The starting design is a nanobody modelled against a DUF4388 domain-containing protein from Calidithermus. No binding measurements enter this account: every structure and every outcome is a computed prediction.

Target sequence, possibly a single domain of the protein: MVISGNLKESPFQTLIGHFQDRTGVLELWNMPGLKDCKLWVKRGHLRCIEIGKEYIADPLKARDILLGIIAAREGAFELTYKEFKTPCDPALHWPLERVVTSLSLIEEDITLRTIEMPPPNVTYLISGDEGLLDLNNSFFWKRARPMLQHGATAEQIAKALGISLKLSCYYLARLEWLGAVKPAADVIEIEF

Starting nanobody: QVQLVESGGGLVQAGGSLRLSCAASGIIFSENTMAWYRQDPGKQRALVARIFSDDDIDYDDSVKGRFTISRDNAKNTVHLQMNSLKPEDTAVYYCNAVTEPSGEEYWGQGTQVTVSS

Co-folded model of the target and the binder:
Amino acid sequence: MVISGNLKESPFQTLIGHFQDRTGVLELWNMPGLKDCKLWVKRGHLRCIEIGKEYIADPLKARDILLGIIAAREGAFELTYKEFKTPCDPALHWPLERVVTSLSLIEEDITLRTIEMPPPNVTYLISGDEGLLDLNNSFFWKRARPMLQHGATAEQIAKALGISLKLSCYYLARLEWLGAVKPAADVIEIEF
Amino acid sequence: QVQLVESGGGLVQAGGSLRLSCAASGIIFSENTMAWYRQDPGKQRALVARIFSDDDIDYDDSVKGRFTISRDNAKNTVHLQMNSLKPEDTAVYYCNAVTEPSGEEYWGQGTQVTVSS
């Protein structure tokens, strides 16, 4: 069975509700500023993200791609319900509806400015108790922590991790809110 | 600290059977993806079998019907039952875990399987 449409009339969050516990492939194209992609879903779990015949294995890049799709107002889609052998290795195993719901809250936070986003070019340093980080931030923290020990901007972290500036700024803002990082000027002044 | 420890490898005649086991420690996984990979000399590791947290299973086509992956979440172990072994099944077999939702990947040290003609 094939379902076709556009994201203007069927937003991505509504569209992924068709998967629930089903198996199929969601193809997306003509999204402004985004590459065409396929989402391979098995029993409601995202297994693979395919862009240009390459598979995205990195959890942060995968979240960044989904966040972009959630924010898209235009684009075409085709949903095909079919069985498949998982074509990617390594594979994801994400409950797609739950993940998209969580990412939609992030997009809402950014859009409504409910979290103060750091300037992309301000240097941040580790300034707090590293044991307070919640599980949802752990992968960004693990990768960004070595950079933040020596000072890093959201822009430098985005480039190093291969994620959007938007997502890098958001996660850095979360770390600041949790007290794990501060602008370098604030840390140096406190220590003096 | 996460550790994966394989056991059950060895030498077996063609047509025989082996059961590989992998014990995990340092993390509690009831909803992780566990896998077995093989590595031939001079080649990259290739997926043999994978079991997802919902018990969905992927097999490489060359082992389907002969190998069975299973998991015991209470003991935090995964197994590979290898039946009807062939000389081309000779390789180092690695246990693999991928955490959810973080996606961190862990590897065992490997266990040698040798199938003689």

Residues are numbered sequentially along each chain, not by an antibody scheme. The binder sits across a target loop running from Lys85 to Trp94. Its CDR2 lays Phe52 against the target's Arg47, Ala91 and His93, while Ser53 hydrogen-bonds to His93. Binder Asp54 and Asp56 face a basic patch made of target Lys42, Arg43 and Arg47. Framework Tyr37 and CDR2 Arg50 both engage target Asp89, and framework Asp61 pairs with target Lys85. From CDR3, Glu100 rests on the target's His93, while Pro101 and Glu104 reach its helices at Arg63, Phe139 and Lys142. Each candidate is made from the best design so far, called the parent, and compared with it.

The first candidate is Tyr59→Glu, and the predicted outcome is a gain in binding to the target. Binder position 59 lies in CDR2 at the edge of the interface. The tyrosine only grazes target Lys85, and the glutamate does no more, so direct contacts do not explain the gain. An extra negative charge near a lysine could help through longer-range attraction, but that is an inference. Glu59 is carried forward into the new parent.

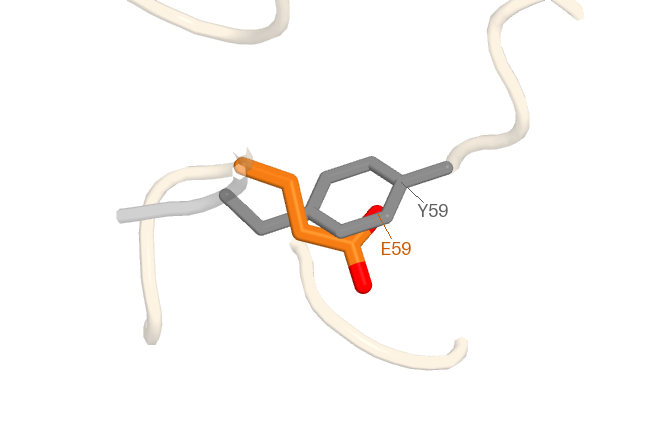
Tyr59→Glu, with the old side chain in gray and the new one in orange; target residues, blue in these close-ups, are too distant to be drawn here. Here and below, any dashes link polar atoms that lie close in one sampled model; a bond that most other predictions lack is treated as absent in the text.

With Phe52→Val, predicted binding worsens sharply. In the parent, this CDR2 ring lies against target Arg47, on a strand, and against Ala91 and His93 in the loop. The valine candidate cannot be placed on the target reliably. Valine is still hydrophobic, but it is short and branched, and it probably cannot replace the broad, flat face that a ring offers to arginine and histidine. Phe52 stays.

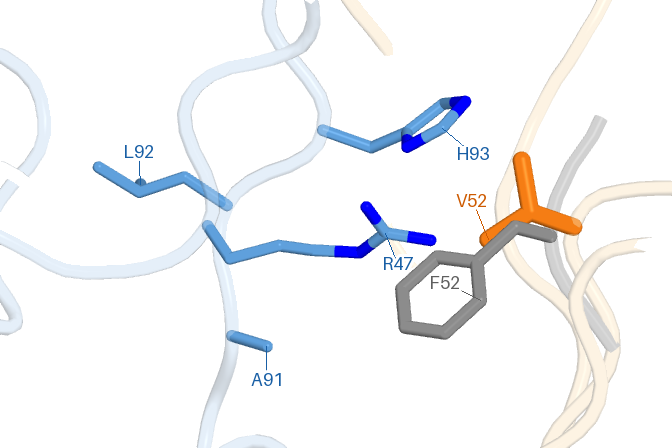
Phe52→Val, with the variant laid onto the parent's pose beside target Arg47, Ala91, Leu92 and His93.

Against the target, Asp58→Tyr makes for a much worse binder in the prediction. In the current parent, Asp58 of CDR2 hydrogen-bonds to Thr86 in the target loop. With tyrosine there, no dependable binding arrangement emerges. The mutation removes a compact, charged hydrogen-bond acceptor and adds a large ring, and this candidate alone cannot say which change matters more. It is set aside.

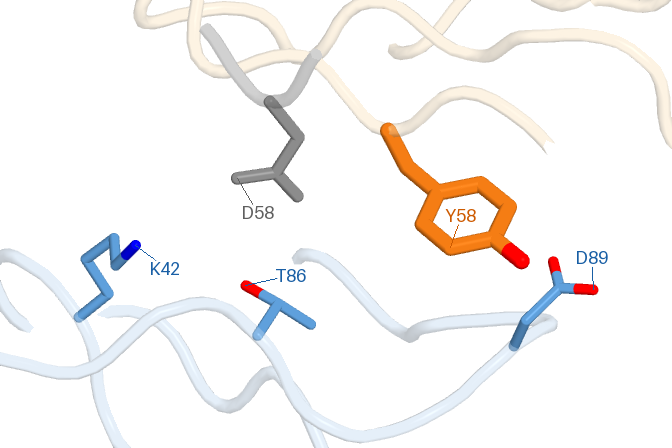
Asp58→Tyr, shown with target Lys42, Thr86 and Asp89.

Predicted binding verdict for Asp58→Ser: worsened. Serine loses the hydrogen bond to target Thr86 and finds no lasting partner, and the whole binder shifts. In the new position, binder Glu31 forms a salt bridge with target Arg98, and binder Ser53 hydrogen-bonds to target His45. Meanwhile, binder Tyr37 lets go of target Asp89, and binder Arg50 loses a hydrogen bond it makes in the parent to the backbone of target Cys88. Since a small polar residue also does worse, excess bulk cannot be the whole story at position 58. The aspartate seems to help hold the binder in register on the loop, and it is retained.

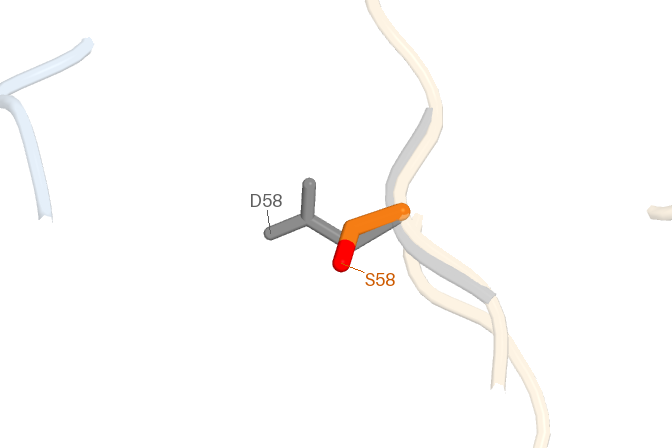
Asp58→Ser, with the old binder laid onto the new pose and no target residue near enough to draw.

My read on Arg50→Trp is that predicted affinity probably falls a long way. The parent's Arg50, in CDR2, forms a salt bridge with target Asp89 and donates a hydrogen bond to the Cys88 backbone. The tryptophan candidate yields no trustworthy complex. An indole has no positive charge and is far less flexible than arginine, so it is likely a poor partner for the carboxylate on this loop. The parent keeps Arg50.

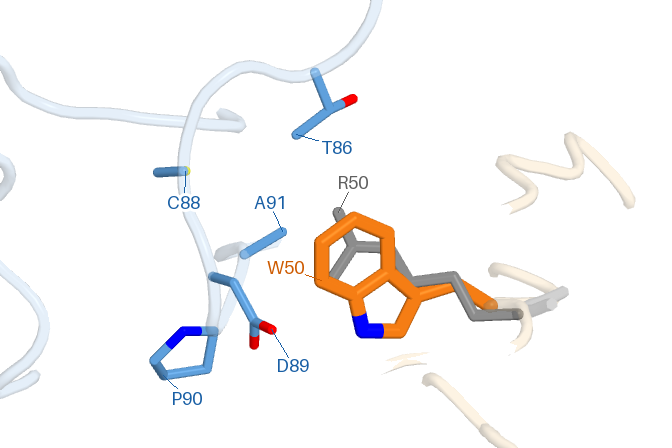
Arg50→Trp, beside target Thr86, Cys88, Asp89, Pro90 and Ala91.

Binding-wise, the Asp58→Leu variant is predicted to be severely impaired. Leucine is close to aspartate in shape, but its side chain cannot hydrogen-bond to target Thr86, and the binder's placement becomes uncertain. Together with the tyrosine and serine results, this suggests that the site depends on the carboxylate itself, which neither a similar shape nor a hydroxyl replaces. The parent is unchanged.

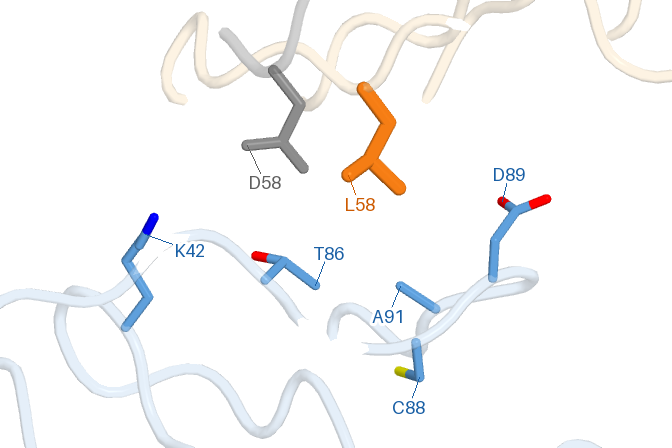
Asp58→Leu, with target Lys42, Thr86, Cys88, Asp89 and Ala91 around it.

The outcome of Glu104→His is a large predicted loss of binding. In the parent, this CDR3 glutamate lies against Phe139 and forms a salt bridge with Lys142, both in a helical part of the target. With histidine, the modelling does not settle on a credible complex. Histidine is shorter and mostly neutral, so loss of the charge pairing with the lysine is a plausible cause. Glu104 remains.

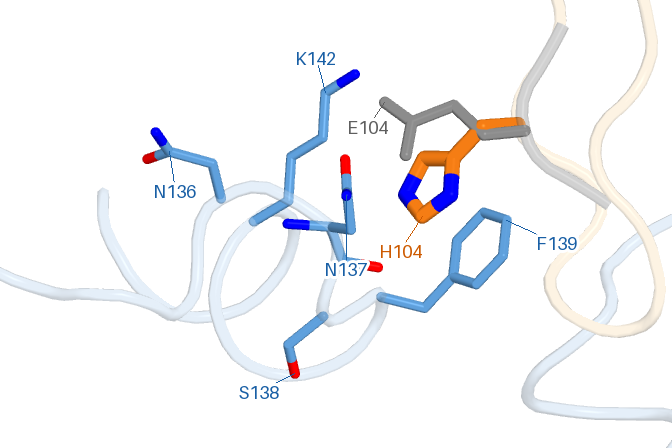
Glu104→His, with the variant laid onto the parent's pose near target Asn136, Asn137, Ser138, Phe139 and Lys142.

With Phe52→Tyr, modelled binding improves. The tyrosine keeps the ring's contacts with target Arg47 and His93, although the one with Ala91 drops out, as does the hydrogen bond from binder Arg50 to the target's Cys88 backbone. No new contact accounts for the gain. One possibility is that the hydroxyl suits these polar surroundings while the ring preserves the flat face that valine lacked. Tyr52 joins Glu59 in the new parent.

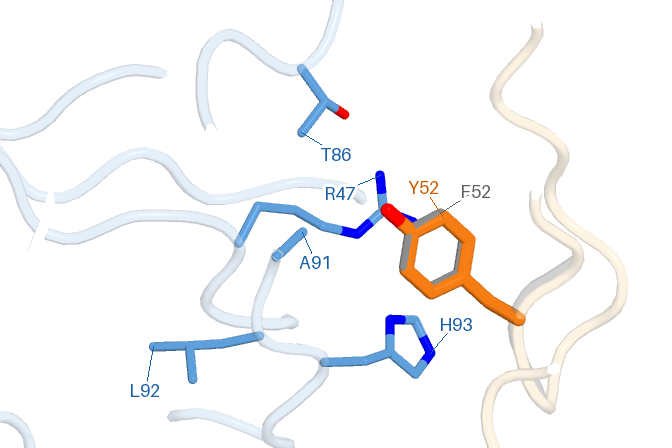
Phe52→Tyr, shown with target Arg47, Thr86, Ala91, Leu92 and His93.

Asp54→Trp is expected to make a far worse binder against this target. In the parent, Asp54 of CDR2 forms a salt bridge with target Arg43, a loop residue in the basic patch. The tryptophan candidate has no convincing docked position. Tryptophan can stack against arginine in other settings, but here a bulky neutral ring apparently cannot stand in for a small negative charge. The mutation is dropped.

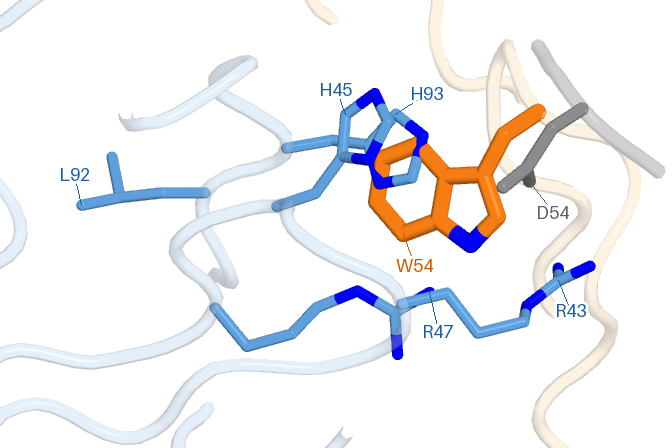
Asp54→Trp, with the variant laid onto the parent's pose next to target Arg43, His45, Arg47, Leu92 and His93.

The computed verdict on Asp56→Gln is that binding is worsened. The parent's Asp56, also in CDR2, forms salt bridges with target Lys42, Arg43 and Arg47. Glutamine stays in touch with the same residues, resting against Lys42 and Arg43 and hydrogen-bonding to Arg47, but the salt bridges are gone. This points to the value of the charge itself: a neutral amide can occupy the site but does not offset a cluster of positive side chains. Asp56 is kept.

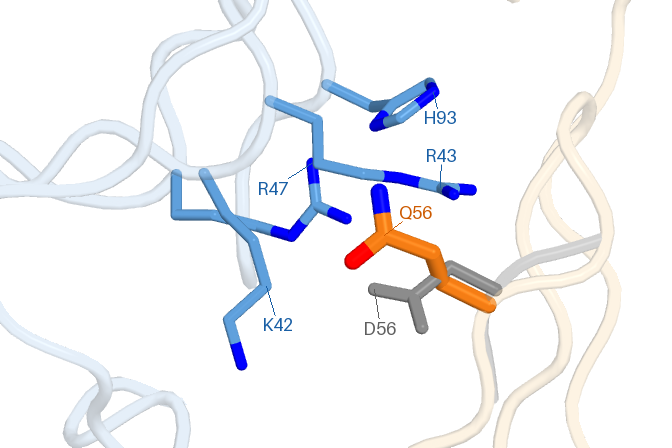
Asp56→Gln, among target Lys42, Arg43, Arg47 and His93.

For Tyr52→Gln, my read of the prediction is probably a steep loss in affinity. The ring that lay against target Arg47 and His93 gives way to a flexible polar chain, and the binder can no longer be positioned with any certainty. Valine offered hydrophobicity without a ring, glutamine offers polarity without one, and both fare far worse. An aromatic face is the likeliest requirement here, so Tyr52 stays.

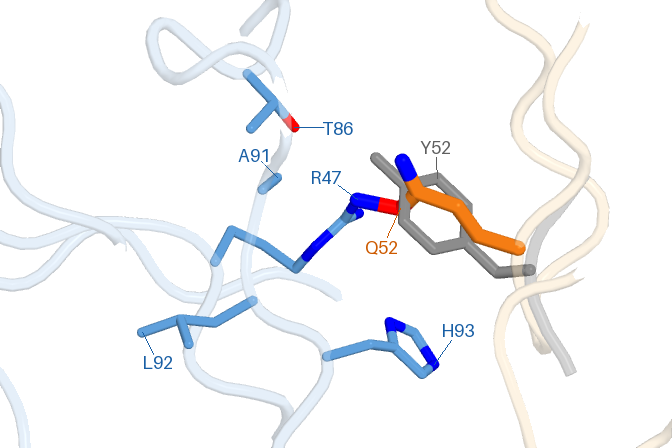
Tyr52→Gln, shown with target Arg47, Thr86, Ala91, Leu92 and His93.

In terms of predicted binding, the Gly103→Phe variant is impaired. The parent's Gly103, in CDR3, only brushes target Pro59. Phenylalanine reaches Pro59, Pro90, Ala91 and Leu92 on the target, and binder Asp54 picks up a hydrogen bond to target His93. Its CDR3 neighbours give up contacts, however: Pro101 loses both its backbone hydrogen bond and its packing with target Trp94, and Glu104 comes away from target Phe139. The ring may fit only by displacing the rest of CDR3, at a cost its new hydrophobic contacts do not repay. The parent keeps its glycine.

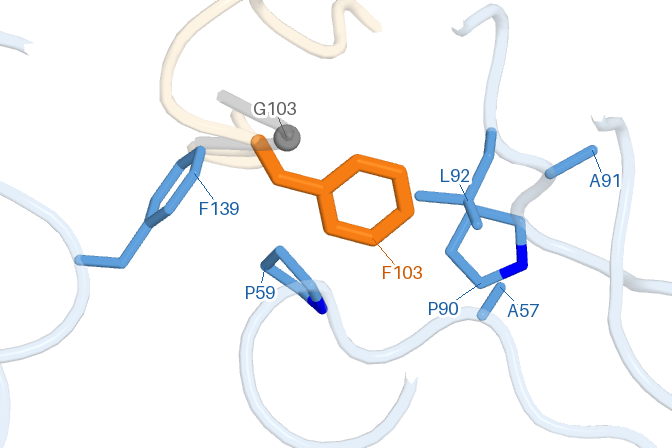
Gly103→Phe, beside target Ala57, Pro59, Pro90, Ala91, Leu92 and Phe139.

The predicted outcome of Asp54→His is a heavy loss of binding. The mutation removes the acid that pairs with target Arg43, and no reliable complex is found. Histidine is smaller and more polar than tryptophan, yet it fares similarly. Both lack the negative charge, which makes that the simplest explanation, though both also put a ring where there may be little room. Asp54 is retained.

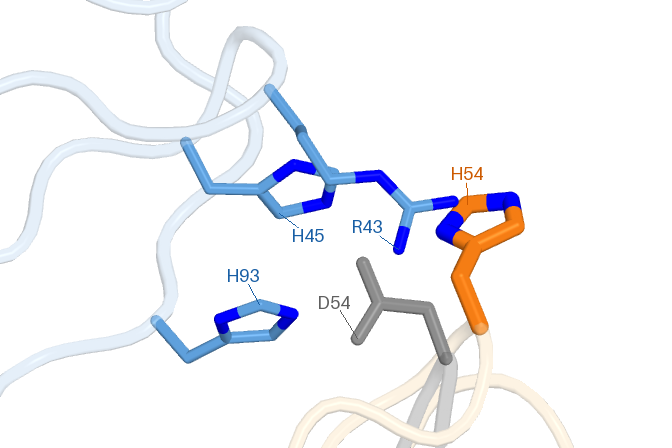
Asp54→His, near target Arg43, His45 and His93.

With Asp58→Lys, computed binding worsens. The lysine makes no persistent contact with the target, the hydrogen bond to target Thr86 is lost, and the binder shifts much as it did with serine. Binder Glu31 again meets target Arg98, while binder Tyr37 and Arg50 both release target Asp89. Aromatic, aliphatic, small polar and now basic replacements all fall short of aspartate, which supports the idea that its carboxylate anchors the binder to this loop. The candidate is not carried forward.

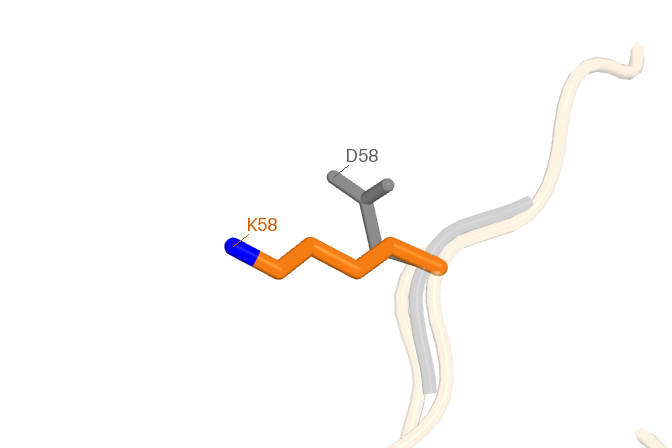
Asp58→Lys, with the old binder laid onto the new pose and no target residue within drawing range.

Against the target, Pro101→Trp makes for a better binder in the model. In the parent, this CDR3 proline rests against target Trp94 and hydrogen-bonds through its backbone to Arg63 and Trp94. Tryptophan keeps the bond to Arg63 and trades the Trp94 contacts for Leu135 and Phe139 on the target's helical surface. Binder Glu100 takes up a backbone hydrogen bond to Trp94, while binder Tyr52 and Asp54 gain hydrogen bonds to target Arg47 and His93, respectively. Binder Asp56 loses its salt bridge with target Lys42, and binder Glu104 no longer lies against Phe139. The gain plausibly comes from the indole covering a hydrophobic patch while CDR3 keeps its hold on Trp94, a hold that Gly103→Phe disrupted. Trp101 joins Glu59 and Tyr52 in the parent.

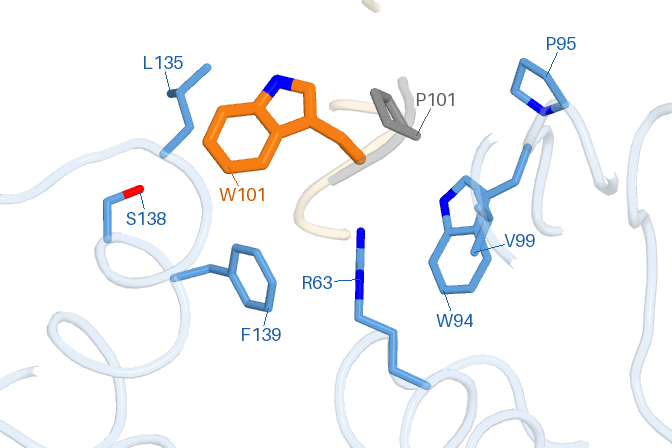
Pro101→Trp, with target Arg63, Trp94, Pro95, Val99, Leu135, Ser138 and Phe139.

Predicted binding verdict for Gly103→Gln: about steady. Where glycine hardly reaches target Pro59, glutamine lies against Pro59 and Leu92 and hydrogen-bonds to the target's Ala91 backbone. These contacts bring no clear benefit, perhaps because ordering a flexible side chain and giving up glycine's backbone freedom cost about as much as they return. As with phenylalanine, touching more of the target from this position does not improve the prediction. Gly103 stays.

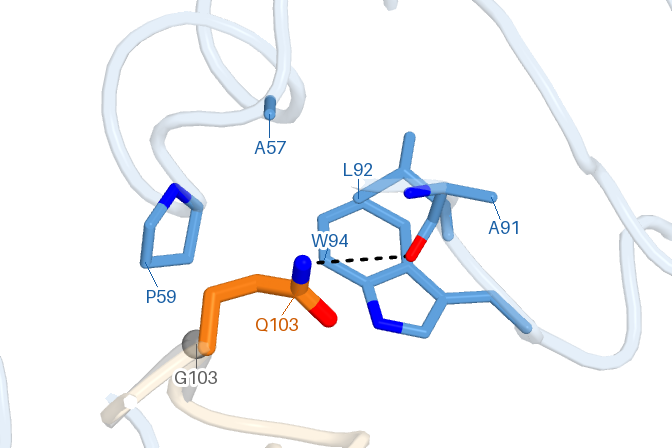
Gly103→Gln, beside target Ala57, Pro59, Ala91, Leu92 and Trp94.

The best design overall is Phe52→Tyr/Tyr59→Glu/Pro101→Trp. It is predicted to bind far better than the starting nanobody, and its interface is modelled with confidence.

Final sequence: QVQLVESGGGLVQAGGSLRLSCAASGIIFSENTMAWYRQDPGKQRALVARIYSDDDIDEDDSVKGRFTISRDNAKNTVHLQMNSLKPEDTAVYYCNAVTEWSGEEYWGQGTQVTVSS

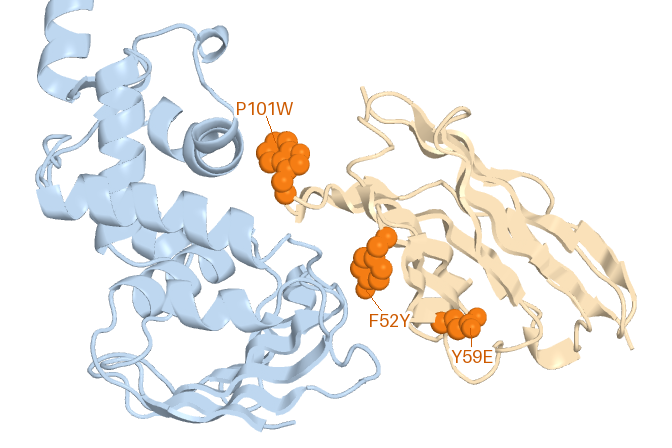
The whole final complex, with the target in pale blue, the binder in pale orange and the side chains that differ from the start as orange spheres.

For this target, the predictions favor a binder that matches its charges and places aromatic rings at specific sites. The target's basic patch around Arg43 and Arg47 calls for aspartates at binder positions 54 and 56. Its loop is best held by binder Asp58 at Thr86, and by binder Arg50, alongside Tyr37, at Asp89. Target Lys142 favors the acid at binder position 104. Binder position 52 needs an aromatic ring against target Arg47 and His93, with tyrosine preferred to phenylalanine, and position 101 benefits from tryptophan against target Leu135 and Phe139. At the rim, glutamate is preferred to tyrosine at binder position 59, for reasons the contacts leave open.

The same predictions argue against neutralizing the binder's charged anchors at 50, 54, 56 and 104, replacing Asp58, or removing the ring at 52. At binder position 103, glycine suffices, glutamine is tolerated and phenylalanine is disfavored. Added bulk looks useful only where it meets a suitable surface and leaves the binder's hold on the target loop intact.